# Minibinder variants against a Nocardioides WXG100 protein

The target was a Nocardioides member of the "proteins of 100 residues with WXG" family, or possibly one domain of it.

Target sequence: MSNSMQGMDTDQGREVGQNMGSQAGQVAGMVSSISAMIQGLKWTGSDRETFESDWSGSFAPQANNASQTLEEQGRTLVWHADRQDAASS

Starting binder: MIFRKFLKKIFKIIRKAIKSASKGGYTAEEEKEIEEAIEELEEEVENEAEQADDADDREQAAKMLVLARKFKQFVERLKNAEVYLEKL

Structure prediction before any mutation:
């Protein structure tokens, strides 16, 4: 309840939150694009196997988690903006 | 293990971008790390091209350069998101 955004109006807060959602989508899209580009490399051997293991087993999940965090924080900011508008009406 | 080193640095930067978003910004040192990782990627691609002795190896080097540009875009998008988080 006391999670007010001092110094940010609701229009600005809503815009920031919506842009965070857009950035989250772009991050997730880059993970997919990078995965496809890795699969398209004509590259064999233990270096390829190590790289794919690190990417698919660690780095891609972490980037997708980052995308989810951005999306959640963006939704929270929009919710706060909507709540402040309702309180003002 | 050339690609492993550069990818580890890029993914460390991705993890730092998330932490910075939670605490309100990159340090100048973190920004320098991003730039160095990109330069290392470009250098690794050049090294692969120098060692290439047929058309398939040169094609692989070109694909790695495109991949490096995608990682550069990825870092830029995370940095843009950080600006929005600073307004929280």
């Amino acid at each position: 309840m006391s999670n007010s955004m001092q110094g940010m109006d609701t229009d600005q807060g809503r815009e920031v939150g919506q842009n965070m959602g857009s950035q989250a989508g772009q991050v997730a899209g880059m993970v997919s694009s990078i995965s496809a580009m890795i699969q398209g490399l004509k590259w064999t051997g233990s270096d390829r196997e190590t790289f794919e293991s690190d990417w698919s087993g660690s780095f891609a999940p972490q980037a997708n988690n980052a995308s989810q965090t951005l999306e959640e924080q963006g939704r929270t900011l929009v919710w706060h903006a909507d709540r402040q508008d309702a309180a003002s009406s | 293990m050339i690609f492993r080193k550069f990818l580890k640095k890029i993914f460390k930067i991705i993890r730092k971008a998330i932490k910075s978003a939670s605490k309100g910004g990159y340090t100048a040192e973190e920004e320098k790390e991003i730039e160095e990782a990109i330069e290392e990627l470009e250098e690794e691609v050049e090294n692969e091209a120098e060692q290439a002795d047929d058309a398939d190896d040169r094609e692989q080097a070109a694909k790695m350069l495109v991949l490096a540009r995608k990682f550069k875009q990825f870092v830029e998008r995370l940095k843009n998101a950080e600006v929005y988080l600073e307004k929280l």

All structures and binding effects described here were computed, and none was measured.

## The two binding helices

The binder variant p.Leu67Lys/p.Ala81Thr was predicted to bind more weakly than the starting design, which remained the incumbent. In binder helix 3, Leu67 had rested against target Met37, and Ala81 against target Leu70. The variant could not be placed reliably, so a penalty for putting charge beside methionine was only a guess.

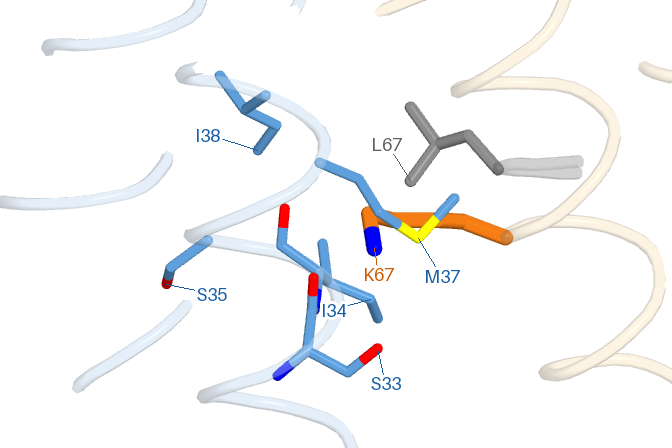
The p.Leu67Lys mutation, overlaid on the earlier pose near target Ile34, Met37 and Ile38, with the old side chain gray, the new one orange and target residues blue. Here and below, any dashes link polar atoms that lie close in one sampled model; the text follows the consensus of the predictions, so the two can differ.

With p.Phe11Arg/p.Tyr84Met, predicted binding tightened, giving a new incumbent. In helix 1, Phe11 had touched target Trp55 and Phe59; Arg11 met target Phe51 and Phe59 and formed a salt bridge to Asp54. Arginine's long stem and charged tip plausibly suited this aromatic and acidic patch. In helix 3, however, Met84 also traded target Val16 for Gln23, so neither mutation earned sole credit.

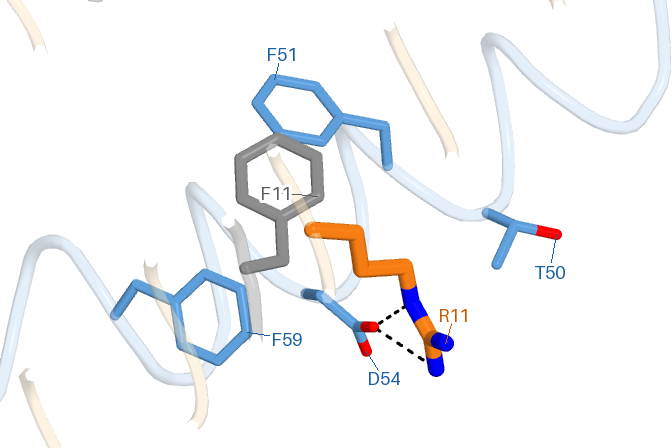
The p.Phe11Arg mutation beside target Phe51, Asp54 and Phe59, with the old binder overlaid on the new pose.

The variant p.Arg11Gln/p.Lys63Glu was predicted to bind about as tightly as the incumbent and was dropped. Gln11 kept only target Phe51, while Glu63 in helix 3 added target Lys42 to its Leu41 contact. Either the lost salt bridge was dispensable or other changes compensated.

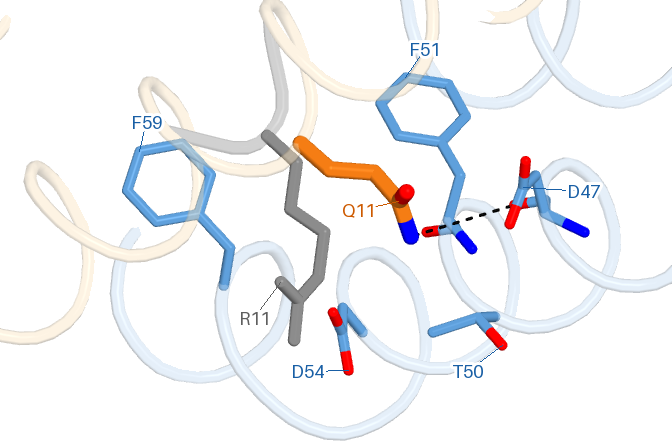
The p.Arg11Gln mutation near target Phe51, Asp54 and Phe59.

Weaker binding was predicted for p.Ser22Asn/p.Lys63Ile, and the incumbent stayed. Ser22 in helix 1 had grazed target Gln62, and binder Lys63 had lain against target Leu41. No dependable arrangement of the complex emerged to explain the loss.

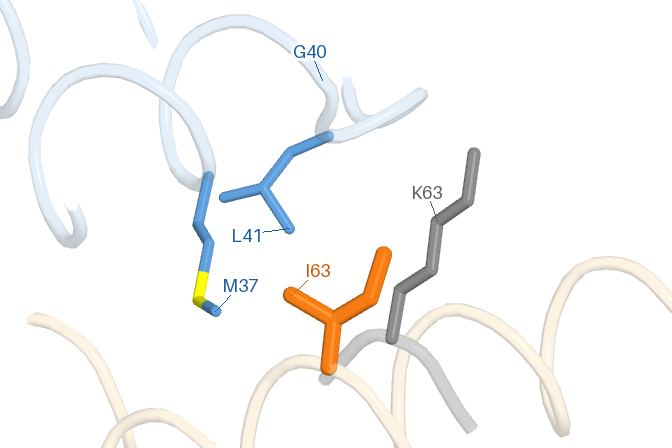
The p.Lys63Ile mutation near target Met37, Gly40 and Leu41.

The pair p.Ala21Leu/p.Phe71Ile was predicted to bind far more tightly and became the incumbent. Leu21 in helix 1 reached target Ala66, where alanine had made no lasting contact. In helix 3, Ile71 kept target Ile34 but gave up Phe51 and Trp55, while binder Ile14 gained target Phe51. Added hydrophobic reach, reduced crowding or both may have helped.

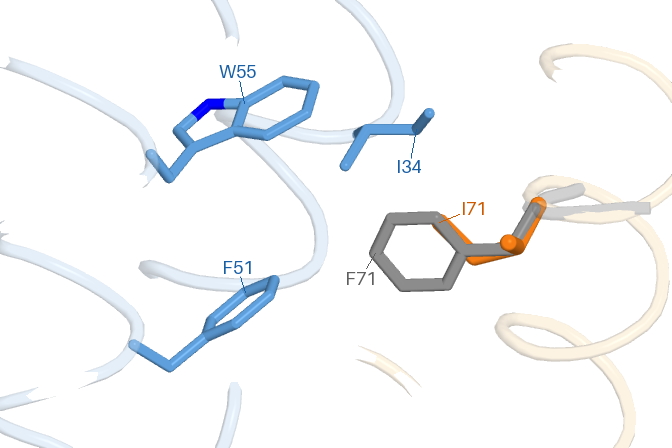
The p.Phe71Ile mutation beside target Ile34, Phe51 and Trp55.

For p.Gln60Leu/p.Leu78Met, both in helix 3, predicted binding was far weaker, and neither was kept. Leu60 touched target Trp43, whereas Gln60 had lacked a steady partner. Met78 met target Ala63 as leucine had, and binder Phe74 lost target Val31. These small shifts did not explain so large a decline.

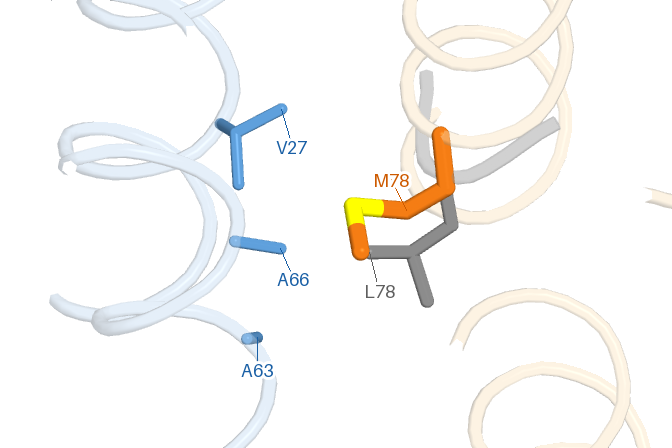
The p.Leu78Met mutation near target Val27, Ala63 and Ala66.

## The flanks around target Met20 and Trp43

The single mutation p.Met84Leu left predicted binding essentially unchanged and was not adopted. Leucine preserved contacts with target Met20, Gln23 and Leu70 and lost Asn19, suggesting that either nonpolar side chain could cover this patch.

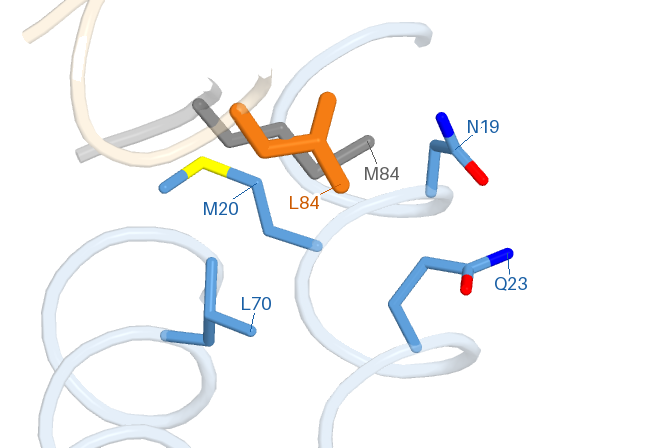
The p.Met84Leu mutation among target Asn19, Met20, Gln23 and Leu70.

On its own, p.Phe3Ile was predicted to bind more tightly and was carried forward. Both side chains, at the start of helix 1, lay against target Trp43. Binder Arg4 gained target Asp47, while binder Lys63 and Ile71 lost target Leu41 and Ile34, respectively. The smaller, branched residue perhaps let the helix settle better beside the tryptophan.

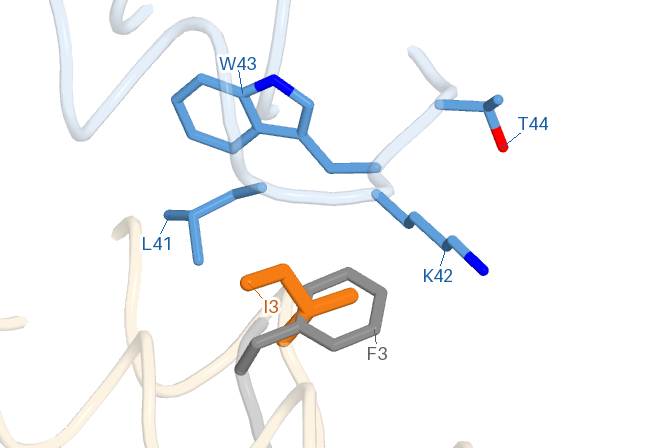
The p.Phe3Ile mutation beside target Leu41 and Trp43.

Predicted binding held level with p.Arg4Asn/p.Asp56Ser, so the incumbent stood. Asn4 touched target Asp47 as arginine had, and Ser56 in helix 3 lost only a glancing contact with target Lys42. Neither binder charge appeared essential.

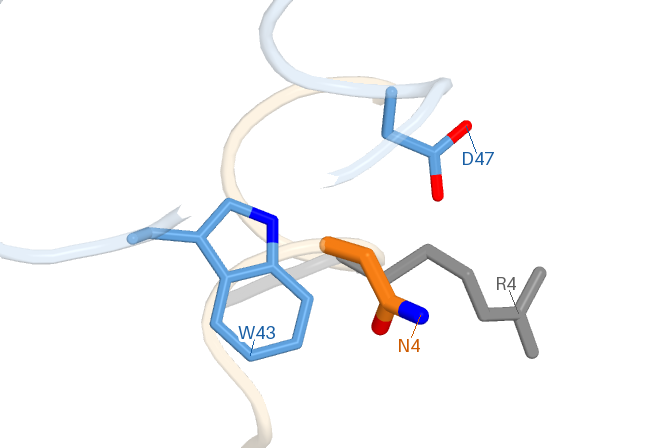
The p.Arg4Asn mutation near target Trp43 and Asp47.

The helix 1 variant p.Ile14Leu was expected to bind much like the incumbent and was set aside. Both isomers nestled against target Phe51, Trp55 and Phe59, an aromatic cluster that seemed to tolerate either branching pattern.

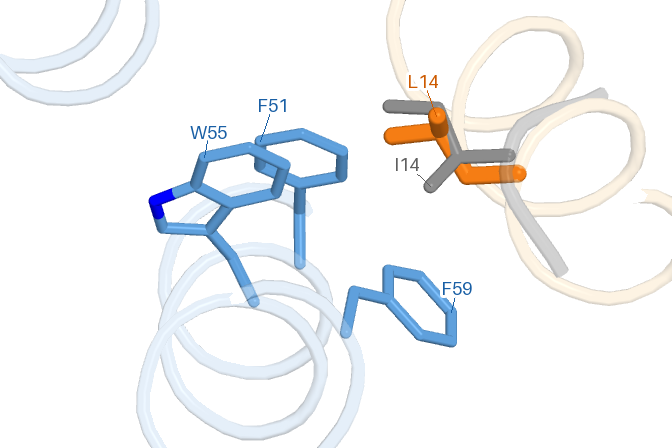
The p.Ile14Leu mutation against target Phe51, Trp55 and Phe59.

The combination p.Ala81Gly/p.Met84Gln was predicted to bind far more weakly and was discarded. Gly81 scarcely reached target Leu70, alanine's former partner, and Gln84 kept target Met20 but lost Gln23 and Leu70. Reduced nonpolar cover of that leucine was a plausible cause, and glycine may also have loosened helix 3.

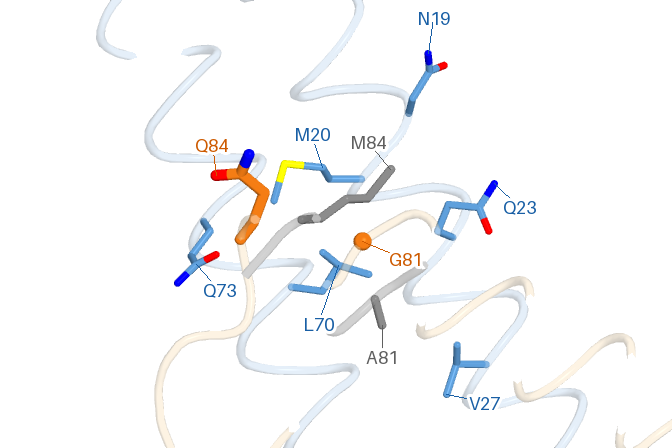
The p.Ala81Gly/p.Met84Gln mutations near target Met20, Gln23 and Leu70.

## The hydrophobic face around target Met30 and Phe51

With p.Phe74Leu, the binder was predicted to bind more weakly, so phenylalanine stayed. Its ring had projected from helix 3 onto target Met30, Val31, Ile34, Trp55 and Ala63. Leucine exchanged the last for target Phe59, and helix 1 contacts shifted, with binder Ile14 losing target Trp55. The larger aromatic side chain probably filled this site better.

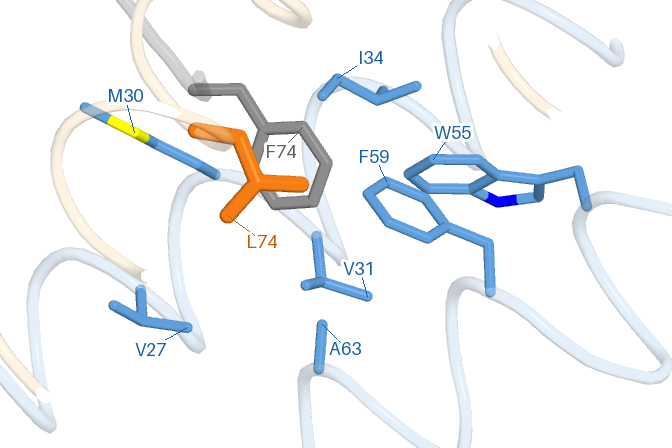
The p.Phe74Leu mutation among target Met30, Val31, Ile34, Trp55, Phe59 and Ala63.

Tighter binding was predicted for p.Leu7Met/p.Lys70Ala, which became the incumbent. In helix 1, Met7 retained target Trp43 and swapped Asp47 for Phe51, plausibly a better partner for a flexible nonpolar chain. In helix 3, Ala70 kept target Met37 but released Ile34, which binder Ile71 regained. The two contributions could not be separated.

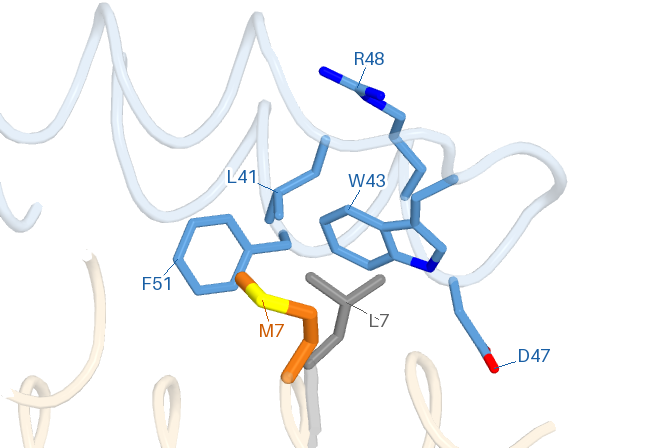
The p.Leu7Met mutation near target Trp43, Asp47 and Phe51.

The variant p.Ile10Val/p.Arg77Leu was predicted to bind more tightly and replaced the incumbent. Val10 in helix 1 preserved the contact with target Phe51. In helix 3, Leu77 lost arginine's hydrogen bond to target Gln26 but still touched that residue, adding target Val27, Met30 and a backbone hydrogen bond to Gln23. Leucine may have suited this partly hydrophobic surface, although it was never tested alone.

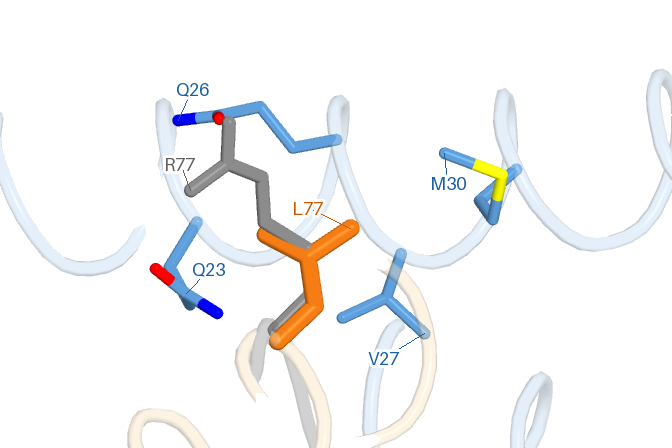
The p.Arg77Leu mutation beside target Gln23, Gln26, Val27 and Met30.

For p.Met7Gln/p.Met64Tyr, the prediction was much weaker binding, and the incumbent held. Gln7 kept target Trp43 but lost Phe51, and binder Ile3 lost target Leu41 and Trp43. In helix 3, Tyr64 pressed against target Leu41, which methionine had only brushed, and hydrogen-bonded to the target Lys42 backbone. Polarity among the aromatics, or displacement by the bulky tyrosine, may have outweighed those gains.

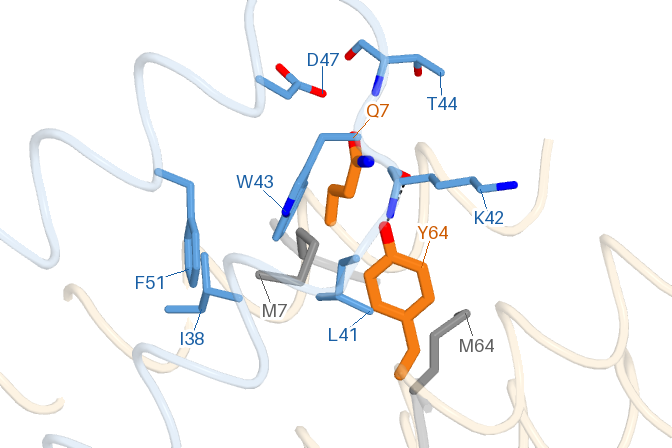
The p.Met7Gln/p.Met64Tyr mutations near target Leu41, Lys42, Trp43 and Phe51.

The pair p.Leu77Phe/p.Leu78Phe was predicted to bind far more weakly and was not retained. Phe77 kept target Val27 and Met30 but left Gln23 and Gln26 for Ala66, Ser67 and Leu70, losing the backbone hydrogen bond. Phe78 stayed on target Ala63, while binder Phe74 lost target Val31 and binder Ser22 lost its hydrogen bond to target Gln62. Two adjacent rings may have crowded the interface.

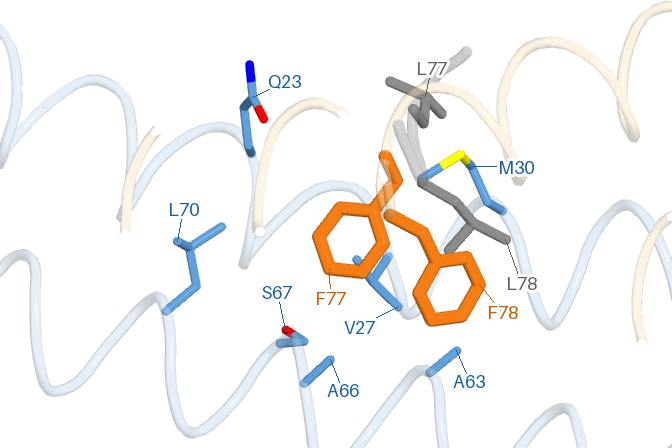
The p.Leu77Phe/p.Leu78Phe mutations among target Val27, Met30, Ala63 and Leu70.

## The whole interface

The best design carried p.Phe3Ile/p.Leu7Met/p.Ile10Val/p.Phe11Arg/p.Ala21Leu/p.Lys70Ala/p.Phe71Ile/p.Arg77Leu/p.Tyr84Met. It was predicted to bind far more tightly than the starting binder, through a confidently modelled interface.

Final binder: MIIRKFMKKVRKIIRKAIKSLSKGGYTAEEEKEIEEAIEELEEEVENEAEQADDADDREQAAKMLVLARAIKQFVELLKNAEVMLEKL

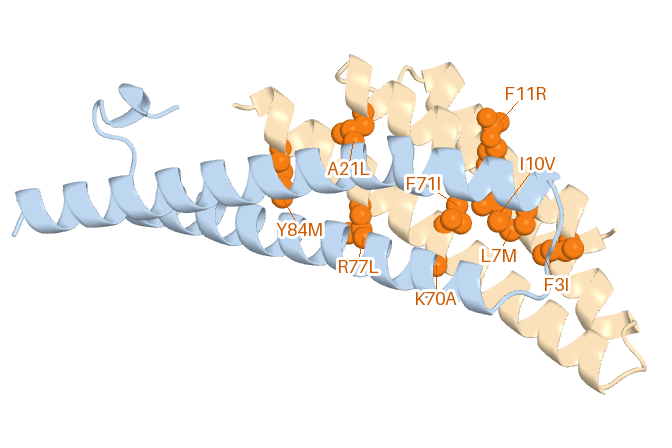
The final complex, with the target pale blue, the binder pale orange and side chains that differ from the start as orange spheres.

On binder helix 1, the predictions favored nonaromatic, hydrophobic side chains against the target's aromatics: Ile3 at target Trp43, Met7 and Val10 at target Phe51, and isoleucine or leucine at position 14. Arg11 suited the edge beside target Asp54, though its salt bridge was not shown to be necessary.

On helix 3, they favored an aromatic Phe74 at the center, Leu77 against target Val27 and Met30, and methionine or leucine at position 84 between target Met20 and Leu70. Binder Ala70 and Ile71, like Leu77 and most helix 1 changes, were favored only within pairs.

The clearest change to avoid was shrinking binder Phe74 to leucine. With less certainty, because the mutations were paired, the predictions also disfavored glutamine at binder position 7 or 84, lysine at 67, glycine or threonine at 81, replacing Leu78, and adding rings at 64 or 77.